# Tuning a minibinder against a tRNA-specific adenosine deaminase

The target is a tRNA-specific adenosine deaminase from Tissierellales, an enzyme that converts adenosine to inosine in tRNA. The site combines its C-terminal helix, which carries both hydrophobic and basic side chains, with nearby loops and a glutamate from another helix.

Target sequence: MDEHFMKEALKEAKYAYELLEVPVGAIIVYDGKIIGRGHNKVETLKNSLSHAEIIAIDEASKSMDAWRLIDSTMYVTLEPCAMCAGAIVNSRIKRLVIGSLDPKRGCAGSLINIVNHPSLNHRVEVETGILEKECTEILQNFFKELRKIKEINHSKSLDK

Starting 70-residue minibinder: QDPLERMIDADERAARANITDPENRETALDFLARARELAASDDPEDRAEARKNISYYIQFAELVHMGISF

Predicted complex (target, then binder):
């Protein structure tokens, strides 16, 4: 079940990849149904808020006609940053399932714990490592794609 | 100074300060060098491509900061 939904989050990450965005995808599930989807669009929309998680929460809130996403599960391919961790808590999401951890910026336990910090009025259940290899590989492939673009640019400079 | 060139200058300083791996630093600086070449033009298409190369730099630096291994 969790692997199935993480595969759906990976499909969203692939859409971000096709837009030449850092390939992060997120979905929100309620009662076995996907009620929100999002992928990274920061560069595309020129908006620092346009992370996969925020877009998925916005769509899910519209689907539920509610800002509280009680008993929902978010699947995200990369550990949320501080902004998204706060949004996940505020939306009352019950469970967060993470593919790849972010040791330096992750706020579901890696850098800092926001999603289930004991002082908050809502604490999110966290599971990590679901399809971790696949979630990491899409980021690695994107890194390689950027290196290819750099090599093309180098060839263009030499042709001057 | 052109705001675009000021941004590139700041990004070059950040890349040199924060990216320790020589190959990754070269890649990051190459995006910024291309952006600077294009920013010298008054052509809106060249300036849009300059911003695209800044975007490539930003996204590459994000991945390097995450420590993604290749």
């Amino acid at each position: 079940m969790d692997e199935h939904f993480m595969k759906e989050a990976l499909k969203e990450a692939k859409y971000a990849y096709e837009l030449l965005e850092v390939p992060v995808g997120a979905i929100i599930v309620y009662d076995g149904k996907i009620i929100g989807r999002g992928h990274n669009k920061v560069e595309t929309l020129k908006n620092s808020l346009s992370h996969a998680e925020i877009i998925a929460i916005d769509e899910a809130s519209k689907s539920m006609d509610a800002w509280r996403l009680i008993d929902s599960t978010m699947y995200v391919t990369l550990e949320p940053c501080a902004m998204c961790a706060g949004a996940i808590v505020n939306s009352r999401i019950k469970r967060l399932v993470i593919g790849s951890l972010d040791p330096k910026r992750g706020c579901a336990g890696s850098l800092i714990n926001i999603v289930n910090h004991p002082s908050l009025n809502h604490r999110v259940e966290v599971e990590t490592g679901i399809l971790e290899k696949e979630c990491t590989e899409i980021l690695q492939n994107f890194f390689k794609e950027l290196r290819k673009i750099k090599e093309i640019n180098h060839s263009k400079s030499l042709d001057k | 100074q052109d705001p675009l060139e000021r941004m590139i200058d700041a990004d070059e300083r950040a890349a040199r300060a924060n990216i320790t791996d020589p190959e990754n630093r070269e890649t990051a600086l190459d995006f910024l060098a291309r952006a600077r070449e294009l920013a010298a033009s008054d052509d809106p298409e060249d300036r849009a491509e300059a911003r695209k190369n800044i975007s490539y730099y930003i996204q590459f630096a994000e991945l390097v900061h995450m420590g993604i291994s290749f």

Every structure and outcome here is computed, and none is measured. Each mutant is built from and compared with the parent, meaning the best design so far. Replacements are always in the binder, and target residues are identified as such.

## 1. E23->D and D30->L

This mutant's predicted grip on the target neither tightens nor loosens. On binder helix 2, the shorter D23 loses the salt bridge to target R147, while L30 still rests against target K150 but cannot pair with its charge. Binder E37 also loses its bridge to target K160. These ion pairs seem dispensable here, but nothing is gained and the parent stays.

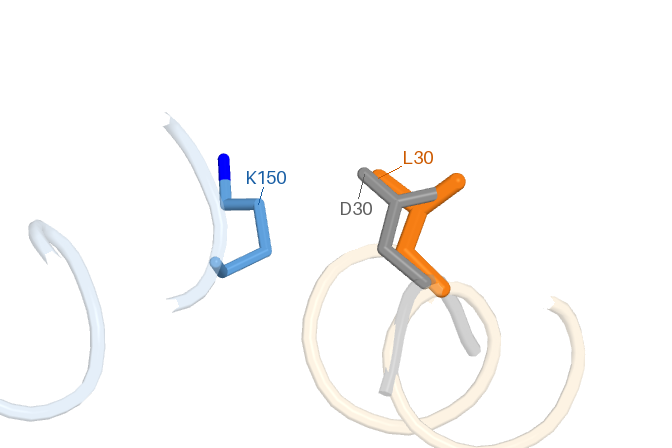
D30->L beside target K150, with the old side chain in gray, the new one in orange and the target residue in blue. These views use one predicted model apiece and draw its polar contacts as dashes; some don't hold up in repeat predictions, and the text doesn't count them.

## 2. T27->Q

With T27->Q, the binder is predicted to hold the target less firmly. T27 on helix 2 lies against target K150, and the mutant cannot be placed reliably. The longer glutamine may not fit the available space.

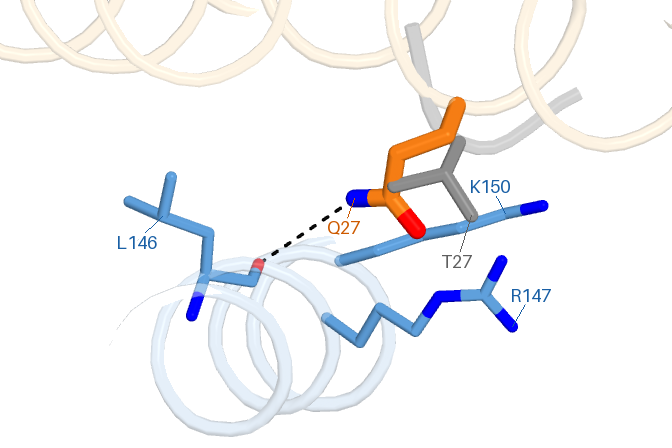
T27->Q with target L146, R147 and K150.

## 3. E26->D

After E26->D, the binder is expected to match the parent in affinity. Neither acid at this helix 2 position keeps a lasting contact with the target, which probably explains the tolerance. The bridge from binder E37 to target K160 drops out again, and the parent is unchanged.

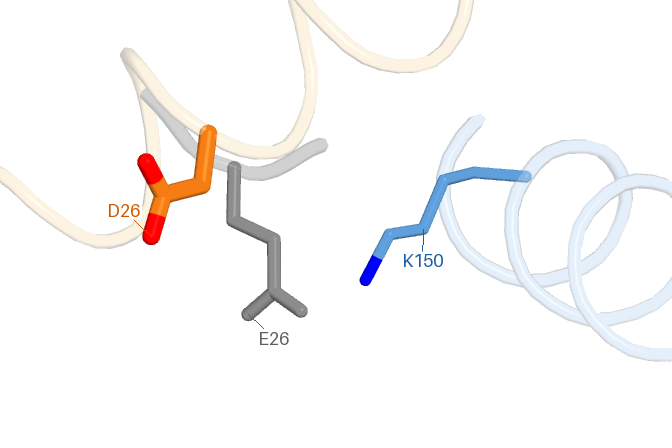
E26->D with target K150.

## 4. I68->F

Following I68->F, modelled binding is as strong as before. In the binder's tail loop, isoleucine touches target L139 and Q140, whereas phenylalanine keeps only the leucine. Binder N24 also loses its hydrogen bond to target R147. Extra hydrophobic bulk appears to buy nothing, so I68 stays.

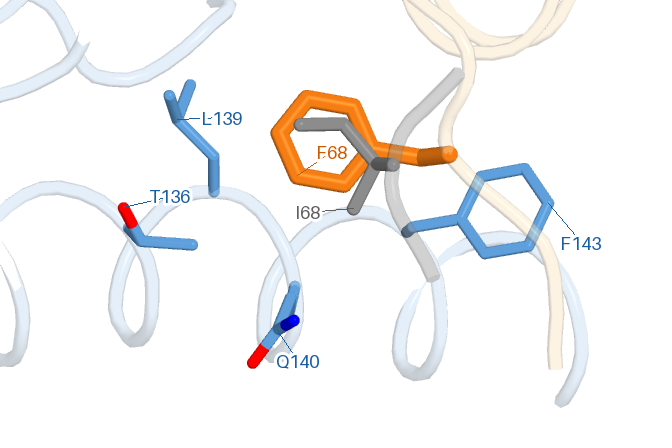
I68->F with target T136, L139, Q140 and F143.

## 5. S55->K and F70->M

These replacements leave the predicted hold neither tighter nor looser. On helix 3, K55 trades serine's hydrogen bond to target E43 for simple packing. At the tail's end, M70 keeps target K144 but gives up the ring's contacts with target Q140 and F143. Binder F60 gains target R147, while binder Q59 loses some of its contacts. The terminal ring looks nonessential, though neither replacement is kept.

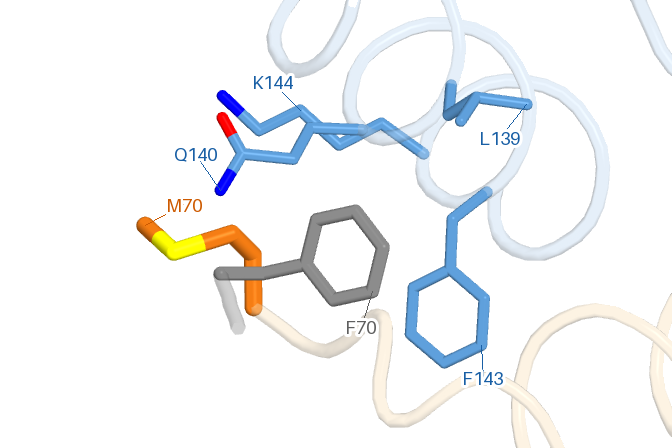
F70->M with target L139, Q140, F143 and K144.

## 6. Q59->F and E62->Q

This mutant's affinity is predicted to sink below the parent's. On the parent's helix 3, Q59 hydrogen-bonds to the backbone of target L20 and V22, and E62 pairs with target R105. Phenylalanine cannot make those hydrogen bonds, and glutamine lacks the charge. With no dependable model of the complex, neither replacement can be singled out.

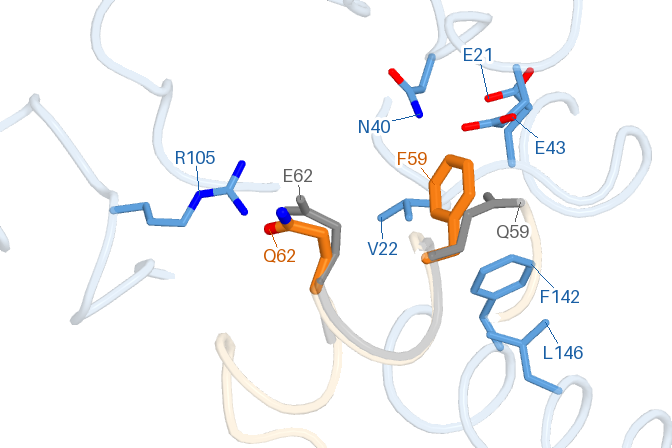
Q59->F and E62->Q, laid onto the parent's pose, with target E21, V22, E43, R105 and F142.

## 7. F70->D

The predicted grip of the F70->D mutant tightens, and it becomes the parent. Like the ring, D70 lies against target F143 and K144, but it lets go of target Q140 and forms a salt bridge with target R147. That arginine also gains a hydrogen bond from binder T27 and packing from binder F60. An acid plausibly suits this basic stretch well enough to outweigh the lost backbone hydrogen bond from binder S69 to target Q140.

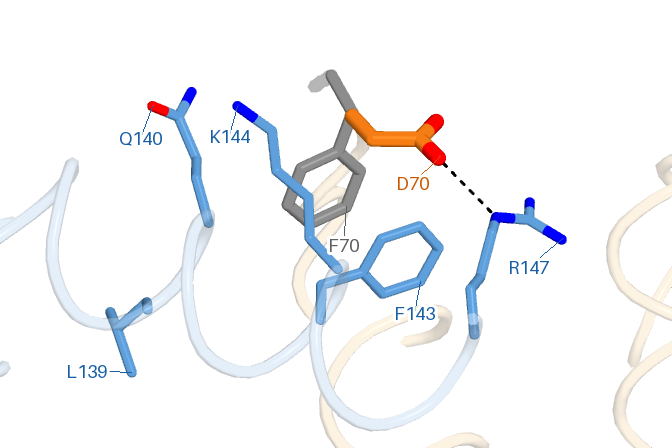
F70->D with target Q140, F143, K144 and R147.

## 8. I8->V and E26->D

With this pair, the binder is modelled to hold the target just as firmly, and the parent stays. Position 8 on helix 1 and position 26 on helix 2 have no persistent target contact before or after, so trimming them presumably matters little. Elsewhere, binder M66 picks up target D102, and binder V64 leaves target F143.

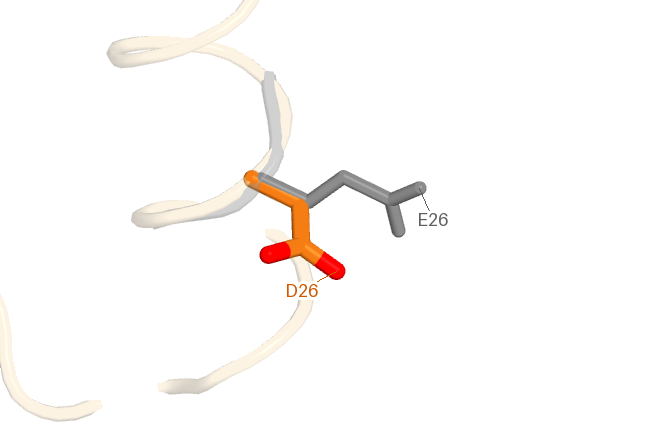
E26->D, with no target residue near enough to be drawn.

## 9. E23->Q and L63->M

After these replacements, the binder shows a predicted loss in affinity. Neutral Q23 gives up the salt bridge and only grazes target R147. On helix 3, M63 keeps leucine's contacts with target F142 and F143 and adds target V22 and L139, so broader contact is no guarantee of improvement. Either replacement could be responsible, especially as mutant 1 loses the same bridge without a net cost.

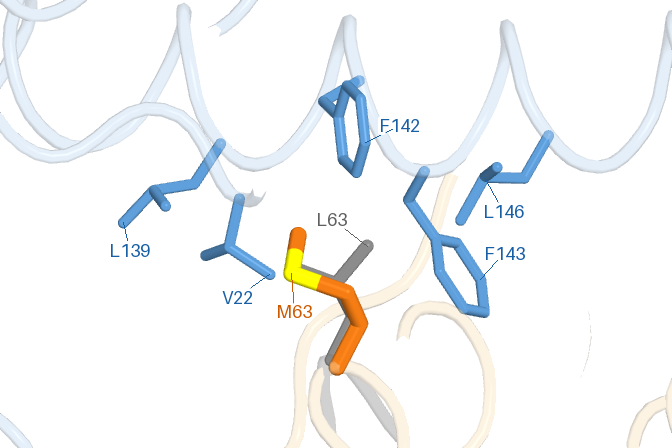
L63->M with target V22, L139, F142, F143 and L146.

## 10. T27->V and N53->L

Following these replacements, the binder is predicted to bind far more weakly. Valine is about threonine's size but lacks the hydroxyl, and the hydrogen bond to target R147 goes, along with packing on target K150. On helix 3, L53 likewise loses asparagine's hydrogen bond to target N153. Binder E23, F31 and F60 shed contacts too. Removing the polar groups probably unsettles the fit along the target helix, though their shares cannot be separated.

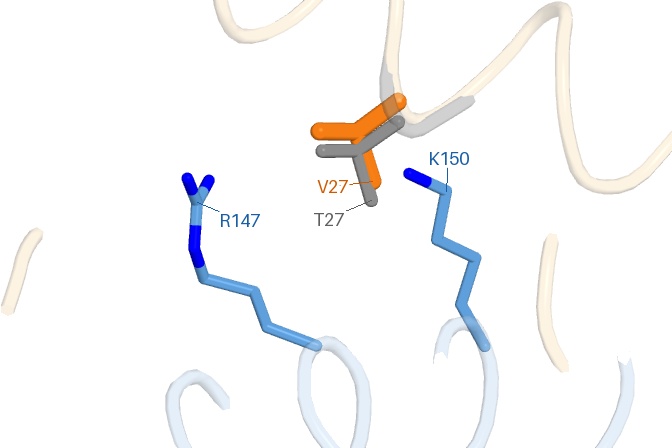
T27->V with target R147 and K150.

## 11. D70->Q

D70->Q makes the computed hold looser, so D70 stays. Glutamine has no salt bridge to target R147 and only brushes target F143 and K144. Since aspartate also outperforms phenylalanine here, the advantage probably comes from negative charge rather than polarity alone.

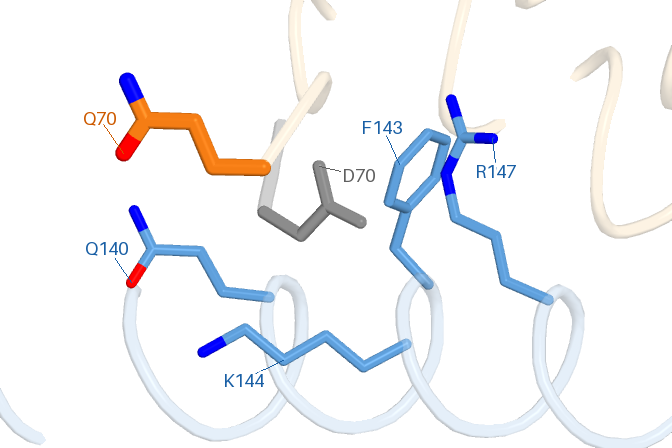
D70->Q with target Q140, F143, K144 and R147.

## 12. E26->D and Q59->F

This mutant's predicted affinity rises above the parent's, and both replacements carry forward. D26 stays clear of the target. F59 gives up glutamine's hydrogen bonds to the target backbone but still sits against target V22, E43 and F142, while binder E62 gains packing on target R105.

E26->D is neutral in mutant 3, which hints that the ring suits this partly hydrophobic patch, although Q59->F is never tested alone. Mutant 6 has the same ring with a different partner replacement and parent, so context seems to matter.

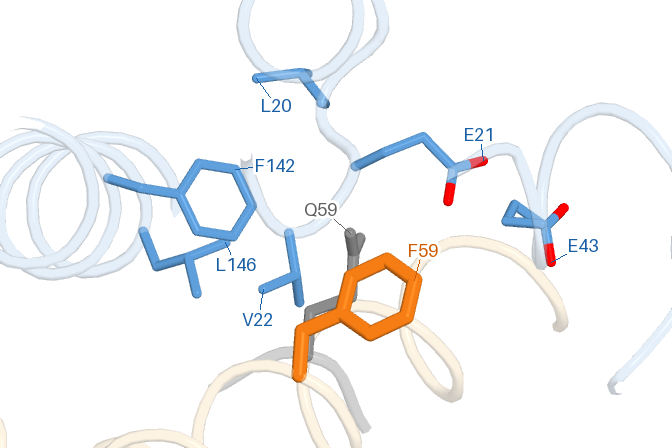
Q59->F with target L20, E21, V22, E43, F142 and L146.

## 13. N24->D, N53->Q and E62->M

The modelled grip neither tightens nor loosens, and the parent stays. On helix 2, D24 turns a hydrogen bond with target R147 into a salt bridge. Q53 preserves the hydrogen bond to target N153. M62 loses the ion pair with target R105 but still lies along it and reaches target V22. Gains and losses may cancel, or each may be small.

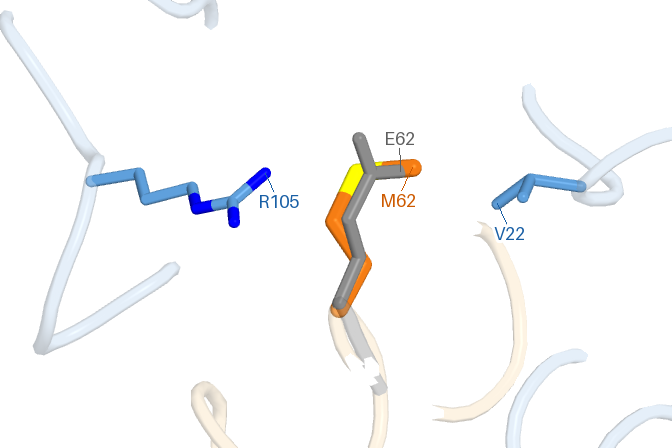
E62->M with target V22 and R105.

## 14. D30->G, K52->R and S69->H

With these replacements, the binder is expected to hold the target more firmly, and all three enter the parent. G30 loses the salt bridge to target K150. On helix 3, R52 settles against target E43, which lysine hardly reaches. In the tail, H69 skims target Q140 and F143 much as serine does.

Binder T27 gains packing on target R147, but binder D70 slips off target K144, and binder R34 approaches the like-charged target K156. Arginine beside an acid is chemically sensible, yet the contacts do not establish the source of the gain.

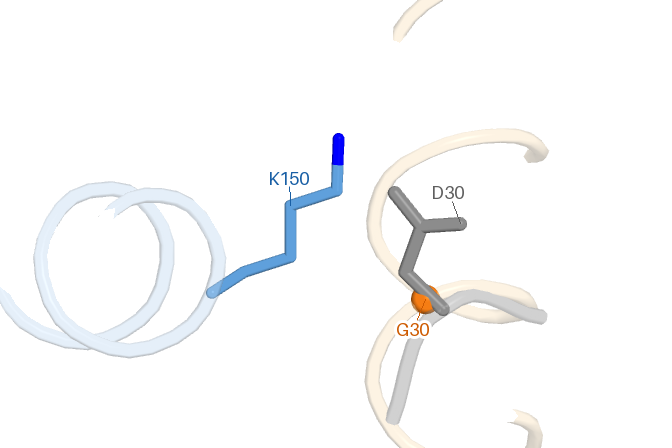
D30->G with target K150.

## 15. T27->Y

After T27->Y, the binder shows a large predicted loss in affinity. Threonine hydrogen-bonds to target R147 and nestles between it and target K150, whereas the mutant has no trustworthy placement. Together with the glutamine and valine mutants, this suggests that the position needs both compactness and a hydrogen-bonding group.

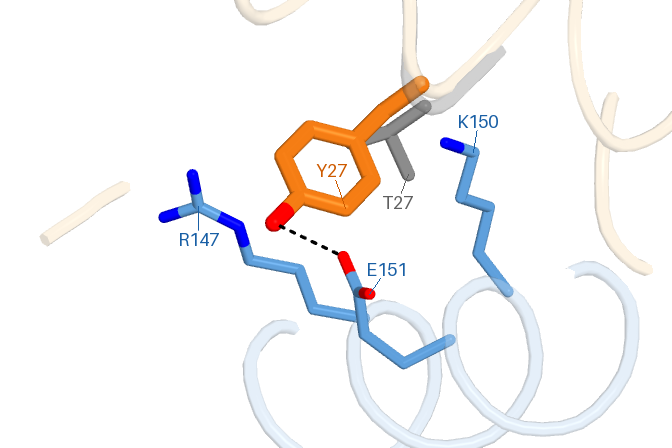
T27->Y with target R147, K150 and E151.

## 16. E23->Y and D26->W

Following this pair, modelled binding is much weaker. In the parent, E23 pairs with target R147, and D26 lies at the fringe of target K150. Swapping acids for bulky rings beside this basic stretch may cost attraction and add crowding, but the mutant's position is too uncertain to tell.

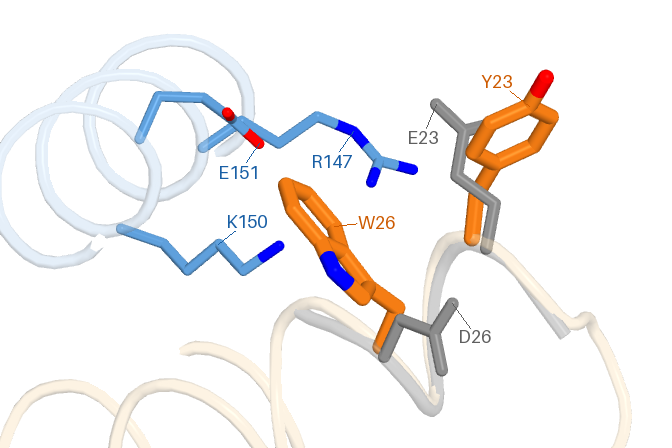
D26->W and E23->Y, laid onto the parent's pose, with target R147, K150 and E151.

## 17. F31->E, Y56->K and E62->L

These replacements make the predicted hold far looser, and no convincing complex emerges. In the parent, F31 on helix 2 and Y56 on helix 3 both cover target L146 and I149, while E62 pairs with target R105. Burying charges against hydrophobic side chains is usually costly and is a plausible cause, although no replacement is isolated.

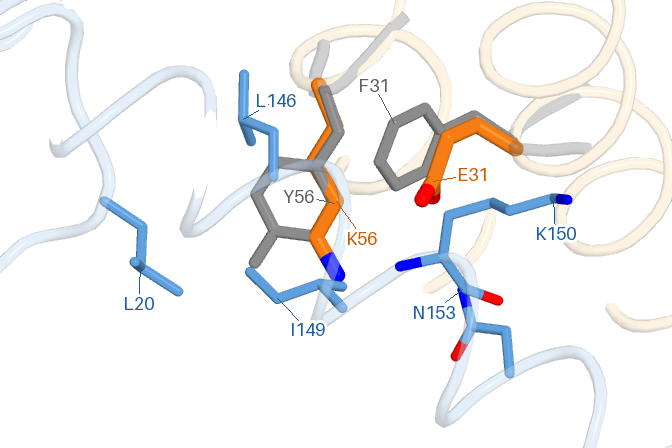
Y56->K and F31->E, laid onto the parent's pose, with target L20, L146, I149, K150 and N153.

## 18. R51->V and F59->M

This mutant's expected affinity stays level with the parent's, so neither replacement is kept. On helix 3, V51 gives up only arginine's glancing contact with target E43. M59 retains the ring's partners and adds target L20, E21 and L146. A flexible hydrophobic chain can apparently stand in for the ring, though its wider reach brings no evident benefit.

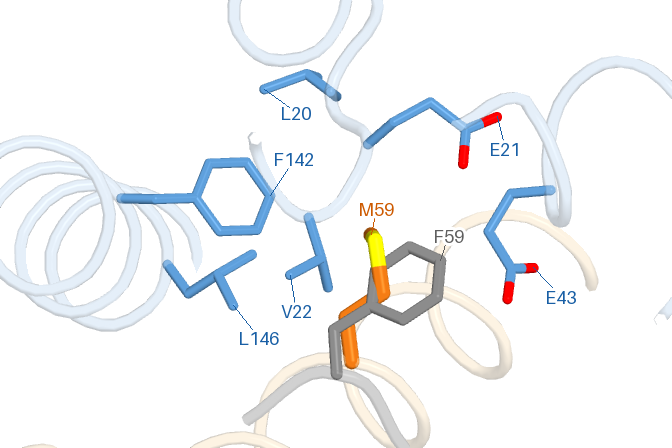
F59->M with target L20, E21, V22, E43, F142 and L146.

## The resulting design and what the predictions favor

The best design is mutant 14, which is predicted to bind far better than the start, with a confidently modelled interface. It carries E26->D, D30->G, K52->R, Q59->F, S69->H and F70->D.

Final sequence: QDPLERMIDADERAARANITDPENRDTALGFLARARELAASDDPEDRAEARRNISYYIFFAELVHMGIHD

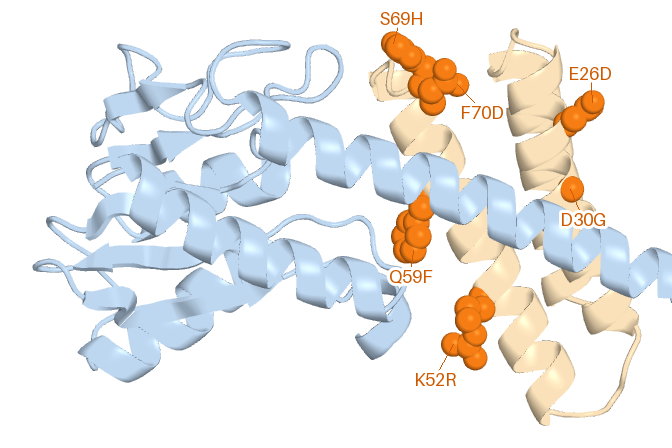
The final complex, with the target in pale blue, the binder in pale orange and side chains that differ from the start as orange spheres.

The predictions favor a hydrophobic center. Binder F31 and Y56 cover target L146 and I149, while binder F60, L63, V64 and I68 gather around target F143. Binder position 59 accepts phenylalanine or methionine against target V22 and F142.

Around that center, they favor polar partners for target R147, supplied by binder E23, N24 and especially the compact T27. Aspartate is the preferred residue tried at binder position 70, although its salt bridge is not among the final model's steady contacts. An amide at binder position 53 maintains the hydrogen bond to target N153, and binder R52 and S55 meet target E43. The salt bridges from binder positions 30 and 62 look negotiable, at least alongside other replacements.

The predictions argue against enlarging binder T27, removing the hydrogen bonds at binder positions 27 and 53 together, placing bulky rings at both 23 and 26, or putting charges in place of the aromatic pair at 31 and 56.